# Reading a Helical Binder Against the Molybdopterin Synthase Sulfur Carrier Subunit

## The two chains and the site

The target is the molybdopterin synthase sulfur carrier subunit from Gammaproteobacteria, a small protein whose Gly-Gly tail carries sulfur for making the molybdenum cofactor. Its sequence is: MIKVLFFGRLGDIAGAEERKVSVPEQVRTVDDLRQLLGEDGEALAKALNEPQVMVAVNQDLVEWDHVFEDEDEVAFLPPVTGG

The binder is a 94-residue helical minibinder, and its starting sequence is: SREAEREARRRVAEISAKVRDILRRVKRIARKERISEEDRREIEELIAEVEKLLEIVEELKKEFPGIKEAVRDLKLLKYILQILYKKLLALRAQ

The predicted pose of the binder on its target:
Amino acid sequence: MIKVLFFGRLGDIAGAEERKVSVPEQVRTVDDLRQLLGEDGEALAKALNEPQVMVAVNQDLVEWDHVFEDEDEVAFLPPVTGG
Amino acid sequence: SREAEREARRRVAEISAKVRDILRRVKRIARKERISEEDRREIEELIAEVEKLLEIVEELKKEFPGIKEAVRDLKLLKYILQILYKKLLALRAQ
């Protein structure tokens, strides 16, 4: 199982700030995870694929091809809007 | 009352301005290739400022729904600041 954090408006779109996710064996990279989560609906898929969105694993910014491990924390970080 | 409404809007505006100031300071540090000792101290100050503001806005959120965006921004800024702090510690360990 992994912990997924949705910050900012991503949490509104996802319906939660945090999810625990059981991932299939073929879901290995954070990009694979983004695609899996996007199967929930077009709004979340579109939001997670916006070019300014960043991803962190265990509080380290990573590239989208990063392979996460079991029990990792994966955070999707939108740009800060400032009000 | 109308006076209470104006005071609430003023408080939200003050908090939003503080969030924008914190954002500018975080962006400045995040763009640097090297993190100085002054930057480390500023990161620690920014974390403290964000934590203090989060206490205030979480309480105000109950009465002023318009503060919700500031709460979301502050939570994200806190997480970003923790990433930057961890990166700084890793660089100094090398």

Every structure and every outcome below was computed; nothing was measured at the bench.

The binder meets the target mostly through helix 3, with help from helix 1. The target offers three kinds of surface. A greasy strand patch includes Leu5, Phe7, Ala75 and Leu77. A loop around Asn58, Gln59 and Leu61 lies at one side. The tail runs from Pro78 through Val80 and Thr81 to Gly82 and Gly83. Acidic Asp12, Glu17 and Glu73 add charge.

The starting design is the first current lead. Each mutant is built on the current lead and compared with it.

## The charged positions near Asp12 and the tail

Explain what p.Arg20Gln/p.Arg72Glu/p.Asp73Glu, one change in helix 1 and two in helix 3, does to the binding of the binder.

It is predicted to leave binding unchanged, so the starting design remains the current lead. Arg72 had a salt bridge with the target's Asp12; Glu72 puts like charge there instead. Asp73 loses its hydrogen bonds to the backbone of Gly82 and Gly83, and Glu73 only grazes Val80 and Thr81. Gln20 swaps packing on Gly82 for a hydrogen bond to the backbone of Gly83. The binder's Lys68 also gains a salt bridge with Asp12, which may offset part of the loss.

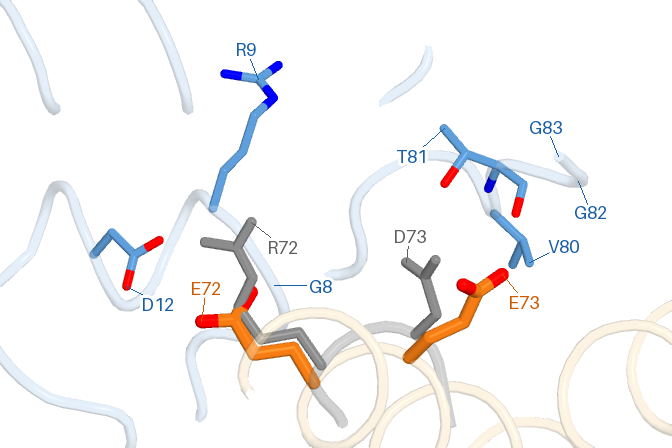
Close-up of p.Arg72Glu and p.Asp73Glu near the target's Gly8, Asp12, Val80 and Gly82, with the old side chains gray, the new ones orange and the target's residues blue. In every panel, a dashed line is a polar contact in that particular model; a bond that most other predictions lack is treated as absent in the text.

Sort p.Glu69Arg, in helix 3, into one of three bins: stronger binder, weaker binder, or no change.

No change, by the prediction, and the current lead stays as it was. Glu69 hydrogen-bonds to the target's Thr81 and packs on Gly83, while Arg69 makes only slight contact with Thr81. Reversing the charge costs those contacts without a predicted penalty, so they probably contribute little here.

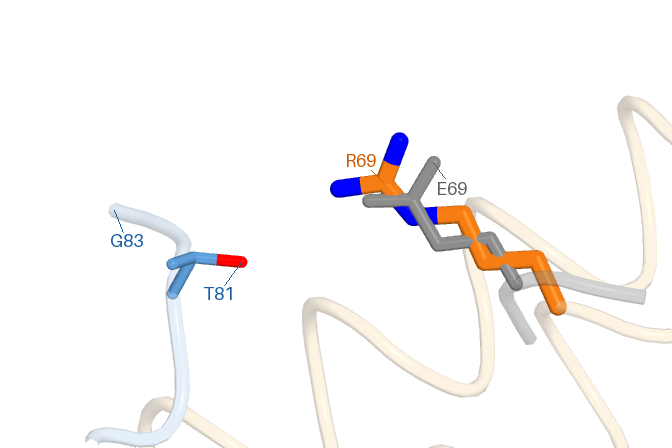
Close-up of p.Glu69Arg beside the target's Thr81 and Gly83.

## Helix 3, from the tail to Gln59

Would you keep the p.Asp73Thr/p.Leu76Tyr/p.Gln82Tyr variant, with all three changes in helix 3, or drop it?

Drop it; binding is predicted to suffer, and the starting design is still the current lead. Tyr76 keeps Leu76's packing on the target's Phe7, Leu77, Pro78 and Val80, and adds hydrogen bonds to the backbone of Pro78, Pro79 and Val80. Elsewhere there are losses. Thr73 holds no steady contact where Asp73 bonded to the glycine backbone, and Tyr82 merely brushes Gln59, where Gln82 had a hydrogen bond. Arg20 also loses its packing on Gly82. The three changes came together, so the blame cannot be divided.

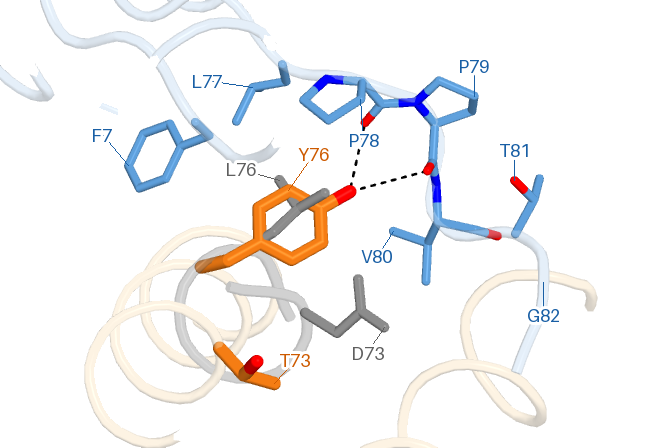
Close-up of p.Leu76Tyr and p.Asp73Thr near the target's Phe7, Leu77, Pro78, Val80 and Gly82.

Explain what p.Gln82Arg, a single change in helix 3, does to the binding of the binder.

It is expected to leave binding unchanged, and the current lead is not replaced. Gln82 hydrogen-bonds to the target's Gln59; Arg82 finds no steady partner. That one polar contact seems to be worth little by itself.

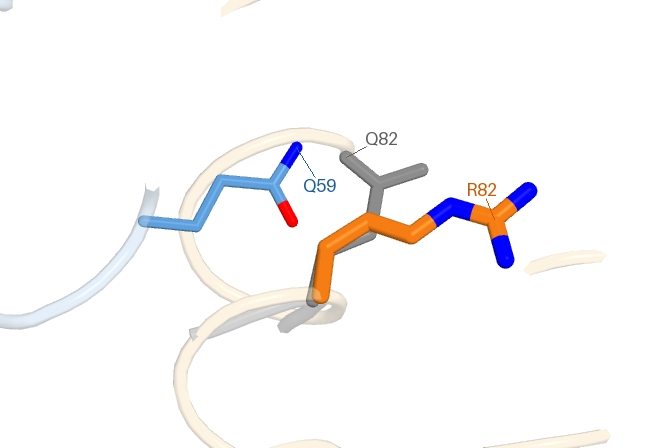
Close-up of p.Gln82Arg beside the target's Gln59.

Sort p.Ile83Thr, one residue further along helix 3: stronger binder, weaker binder, or no change?

Weaker binder, according to the prediction, so the starting design is kept. Ile83 packs on the target's Gln59 and Leu61, and Thr83 keeps only the Gln59 contact. Nearby, the binder's Tyr79 trades packing on Leu5 for packing on Ala56. A likely reason is that threonine, smaller and more polar, suits greasy Leu61 less well.

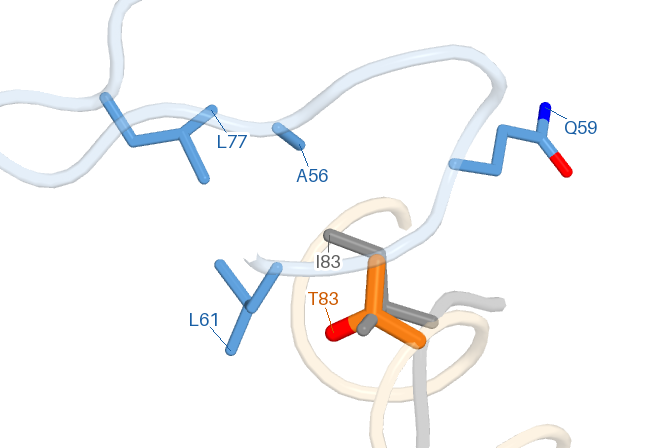
Close-up of p.Ile83Thr near the target's Ala56, Gln59, Leu61 and Leu77.

## The middle of helix 3

Would you keep the p.Leu77Phe variant or drop it?

Either way; binding isn't predicted to shift, and the current lead stands. Both Leu77 and Phe77 pack on the target's Val80. Two helix 1 contacts disappear, Arg20 on Gly82 and Leu23 on Val80, yet the prediction registers no cost. Both side chains are hydrophobic, which fits the unchanged contact at position 77.

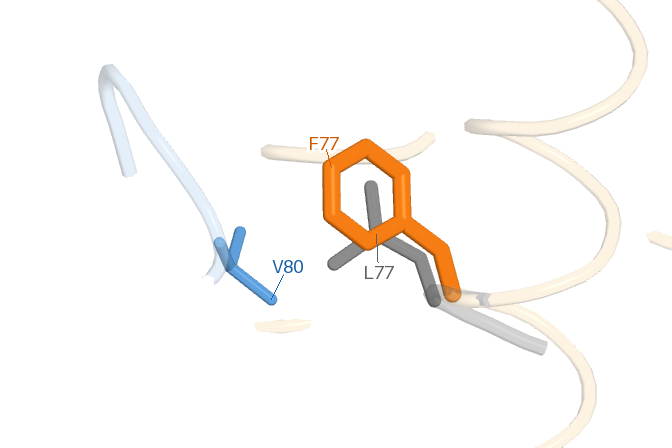
Close-up of p.Leu77Phe beside the target's Val80.

Explain what p.Tyr79Leu, also in helix 3, does to the binding of the binder.

It is predicted to impair binding, so the current lead does not change. Tyr79 packs on the target's Leu5, Phe7, Gln59, Ala75 and Leu77, and hydrogen-bonds to Glu73. Leu79 keeps only Phe7. The modelled pose shifts, and with it go the contacts of Arg20 with Gly82 and Leu23 with Val80, and the salt bridge of Lys75 with Glu17. Leucine is greasy but has neither the aromatic ring nor the hydroxyl, which probably explains the lost reach and the lost hydrogen bond.

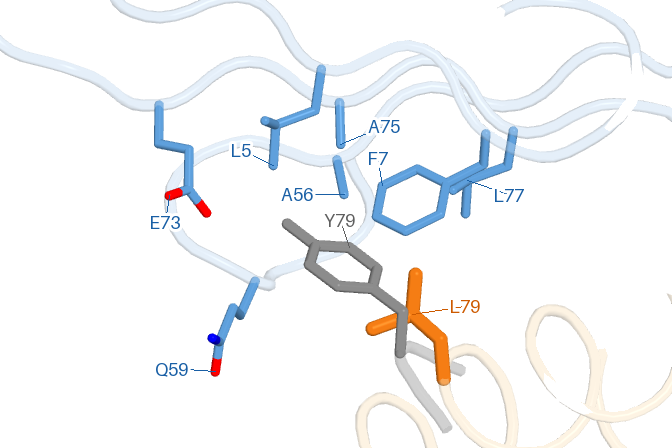
Close-up of p.Tyr79Leu near the target's Leu5, Phe7, Gln59, Glu73, Ala75 and Leu77.

Now sort p.Tyr79Asn, at the same position, into one of the three bins.

Weaker binder, and by a large margin in the prediction; the starting design remains the current lead. Asn79 also keeps only Phe7 out of tyrosine's set of contacts. The pose moves again, with the same losses at Arg20, Leu23 and Lys75. Ile83 now packs on Ala56 and Lys86 hydrogen-bonds to Gln59, but these gains do not rescue the prediction. Asparagine is small as well as polar, a poor match for a mostly hydrophobic patch.

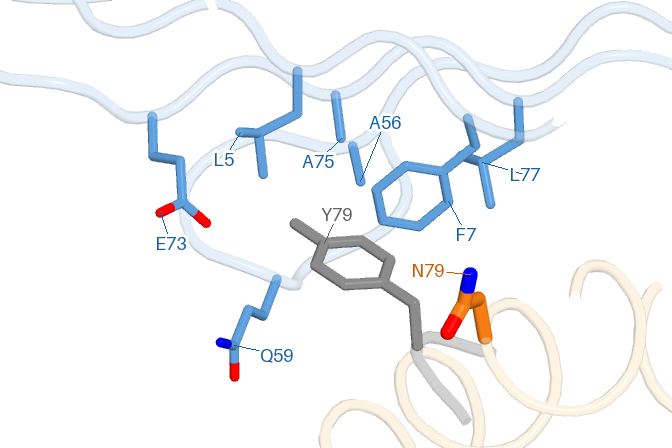
Close-up of p.Tyr79Asn near the target's Leu5, Phe7, Gln59, Glu73, Ala75 and Leu77.

Would you keep the p.Leu77Asp variant, back at position 77, or drop it?

Either way; the prediction shows no shift in binding, and the current lead is retained. Unlike Phe77, Asp77 has no steady contact with the target, so the packing on Val80 is gone. Arg20 and Leu23 lose theirs too. Since phenylalanine and aspartate give the same outcome, side-chain character at 77 appears to matter little.

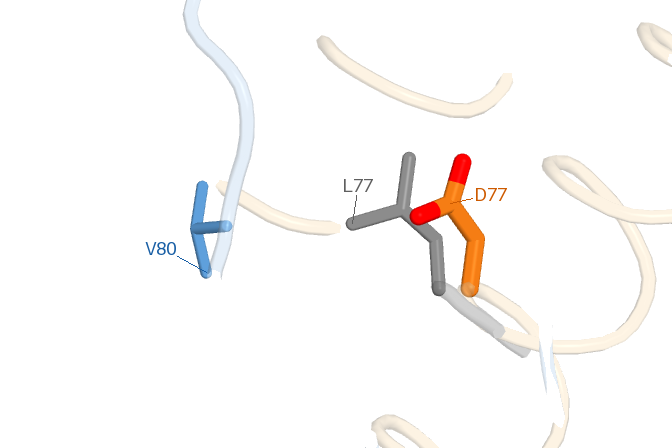
Close-up of p.Leu77Asp beside the target's Val80.

## Contacts with Thr81 and Val80

Explain what p.Glu69Ser, in helix 3, does to the binding of the binder.

It is modelled as leaving binding unchanged, and the starting design is still the current lead. Ser69 is too short to replace glutamate's hydrogen bond to the target's Thr81 or its packing on Gly83, and it holds no steady contact. As with Arg69, losing those contacts brings no predicted cost.

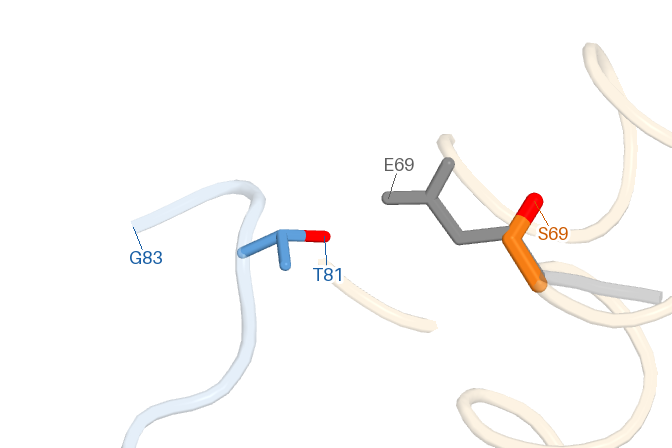
Close-up of p.Glu69Ser beside the target's Thr81 and Gly83.

Sort p.Leu23Asn, in helix 1: stronger binder, weaker binder, or no change?

Stronger binder, by the prediction, so this mutant becomes the current lead. Asn23 packs on the target's Val80 just as Leu23 did, and Arg20 loses its packing on Gly82. Nothing in these contacts accounts for the gain; they show only that a polar side chain can hold this spot.

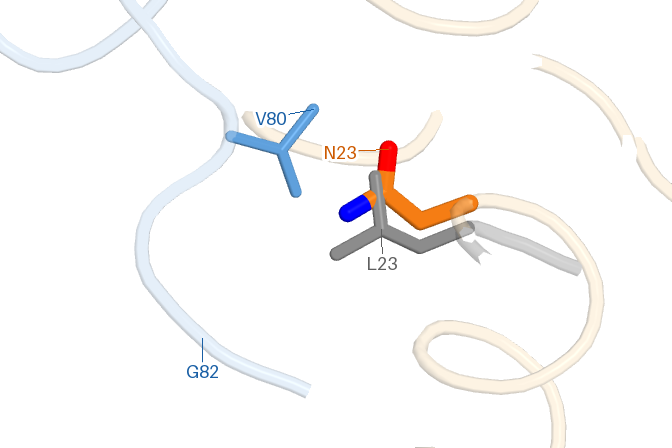
Close-up of p.Leu23Asn near the target's Val80 and Gly82.

## Both ends of helix 3

Would you keep the p.Leu76Met/p.Ile83Val/p.Lys86Thr variant, built on the lead with Asn23, or drop it?

Drop it; binding is predicted to suffer badly, and the Asn23 design stays the current lead. Met76 keeps all of Leu76's contacts, and Val83 keeps the packing on the target's Gln59 and Leu61. Thr86 is different: Lys86 hydrogen-bonded to the backbone of Asn58 and packed on Gln59, and threonine is too short to keep either. Other contacts fail as well, including Asp73 to the backbone of Thr81, Tyr79 on Leu5 and Gln82 to Gln59. Position 86 shows the clearest direct loss, but with three changes made at once it cannot be singled out.

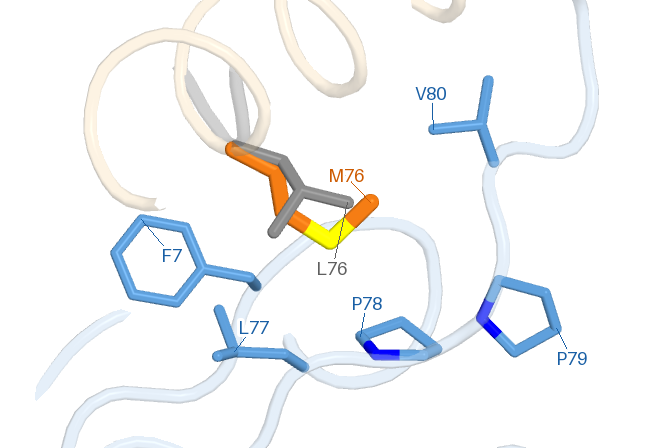
Close-up of p.Leu76Met near the target's Phe7, Leu77, Pro78, Pro79 and Val80.

Explain what p.Glu69Arg does to the binding of the binder now that position 23 is asparagine.

It is again predicted to leave binding unchanged, and the current lead holds. Glu69's hydrogen bond to the target's Thr81 gives way to faint contact with Thr81 and Gly83. The tolerance seen at this position in the starting design carries over to the new background.

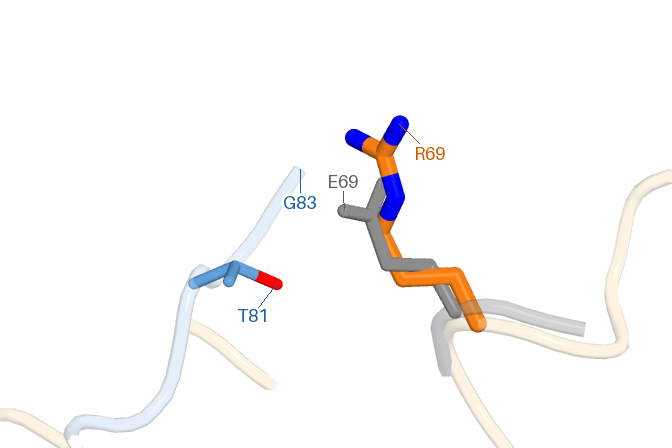
Close-up of p.Glu69Arg, in the Asn23 background, beside the target's Thr81 and Gly83.

## Helix 1 and its surroundings

Sort p.Ser16Asn/p.Ile80Leu/p.Leu91Asp, one change in helix 1 and two in helix 3, into one of the three bins.

Stronger binder, as predicted, and this triple mutant becomes the current lead. The contacts hardly explain why. Ser16 packed on the target's Gly83, whereas Asn16 just grazes Gly82. Leu80 makes faint contact with Met54 and Leu77 where Ile80 had none. Position 91 has no steady contact before or after. The gain belongs to the three changes as a group.

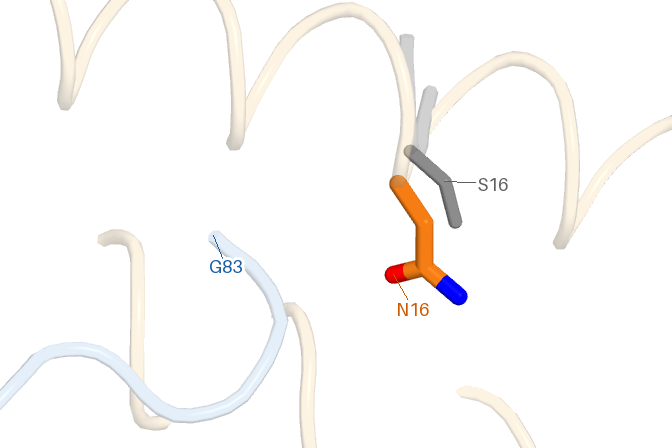
Close-up of p.Ser16Asn beside the target's Gly83.

Would you keep the p.Lys27Gln variant, another helix 1 change, or drop it?

Keep it; binding is predicted to improve, and this mutant is the new current lead. Neither Lys27 nor Gln27 touches the target, so any benefit must be indirect. Around it, Asn16 now packs on Gly82 and Gly83, and Arg20 gains a hydrogen bond to the backbone of Gly82 while losing its packing on Gly83. Why removing a distant positive charge should do this is not clear from the contacts.

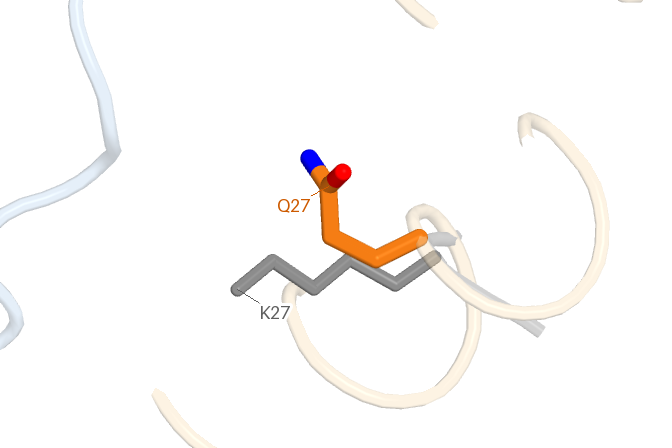
Close-up of p.Lys27Gln, with no target residue close enough to be drawn.

## Across helices 1, 2 and 3

Explain what p.Arg20Phe/p.Asp73Glu/p.Leu76Met does to the binding of the binder.

It is predicted to impair binding, so the Gln27 design remains the current lead. Phe20 scarcely meets the target's Gly82, where Arg20 both packed and hydrogen-bonded to the backbone; phenylalanine's side chain cannot form that bond. Glu73 keeps its bonds to Thr81 but loses the one to the backbone of Gly82. Met76 gives up Val80. Asn16 loses both tail glycines, and Gln82 loses Gln59, while Leu80 gains packing on Met54 and Leu61. The changes share the outcome, and none can be blamed alone.

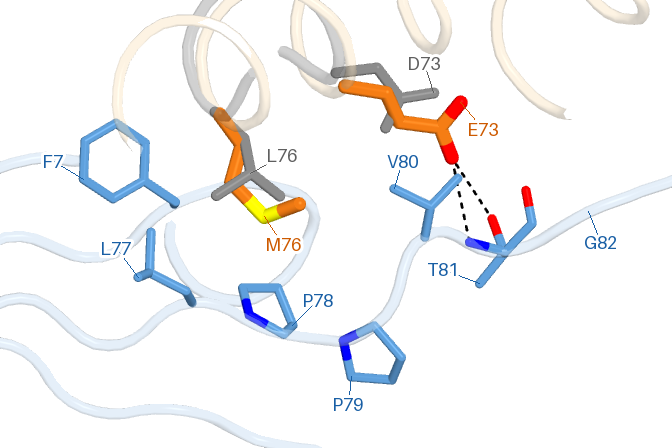
Close-up of p.Leu76Met and p.Asp73Glu near the target's Phe7, Leu77, Pro78, Val80, Thr81 and Gly82.

Sort p.Asn23Ala/p.Val57Ala/p.Arg72Glu, one change in each helix: stronger binder, weaker binder, or no change?

No change, by the prediction, and the current lead is kept. Ala23 still packs on the target's Val80, and position 57 touches nothing before or after. Glu72 still packs on Gly8, but it replaces the salt bridge with Asp12 by like charge. That looks unfavorable, yet the combination shows no predicted cost.

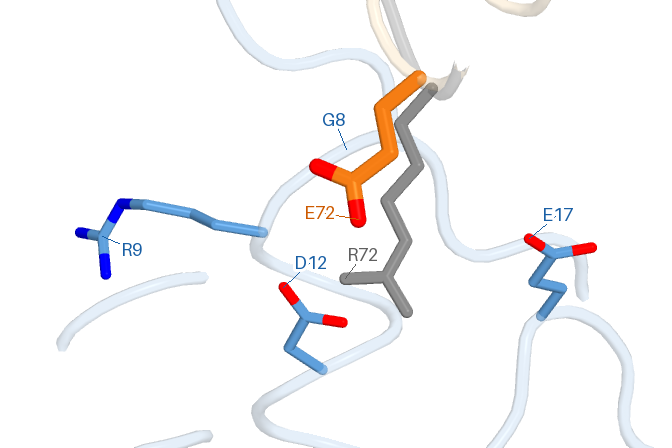
Close-up of p.Arg72Glu near the target's Gly8, Asp12 and Glu17.

## The best design

The overall best is the p.Lys27Gln mutant, which also carries p.Ser16Asn, p.Leu23Asn, p.Ile80Leu and p.Leu91Asp. It is predicted to bind far better than the starting design, and its sequence is: SREAEREARRRVAEINAKVRDINRRVQRIARKERISEEDRREIEELIAEVEKLLEIVEELKKEFPGIKEAVRDLKLLKYLLQILYKKLLADRAQ

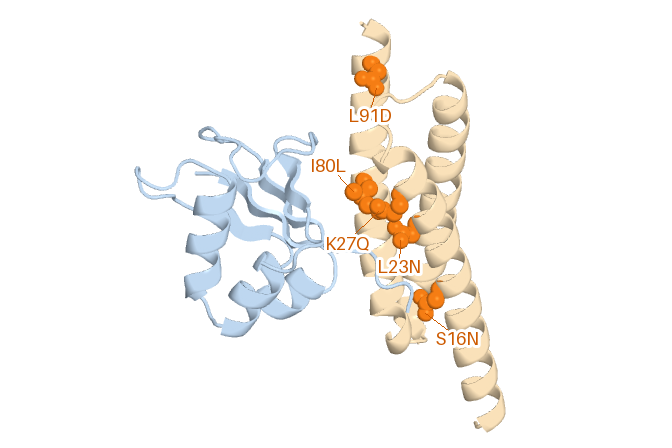
The whole final complex, with the target pale blue, the binder pale orange, and the side chains that differ from the start shown as orange spheres.

## What this target wants from a binder

The predictions favor a helix that lays a large aromatic side chain with a polar tip across the strand patch. Tyr79 fills that role, touching Leu5, Phe7, Ala75 and Leu77 while bonding to Glu73; both smaller replacements are predicted to weaken binding. Beside it, position 83 favors a hydrophobic side chain against Leu61, since threonine alone is predicted to hurt. Valine there was tried only within a losing combination, so it remains unsettled.

Leu76 covers Phe7, Leu77, Pro78 and Val80 in every lead. Its replacements appeared only in losing combinations, so keeping leucine is prudent rather than proven. The same caution applies to Lys86, which reaches the Asn58 loop, and to Asp73, which bonds to the tail. Glutamate at 73 appeared in one neutral and one losing combination. At position 20, arginine suits the tail glycines; glutamine came in a neutral combination and phenylalanine in a losing one.

Other positions look forgiving. Single changes at 69 and 77, and arginine at 82, leave the predictions unmoved, and glutamate at 72 passes in two combinations despite facing Asp12. In helix 1, asparagine is favored over leucine at 23, and glutamine over lysine at 27, though the contacts explain neither preference.

What to avoid, then, is shrinking Tyr79 or putting a small polar side chain at 83. It is also unwise to judge a change by its contact count: some lost contacts carry no predicted cost, and some predicted gains come from residues that never touch the target.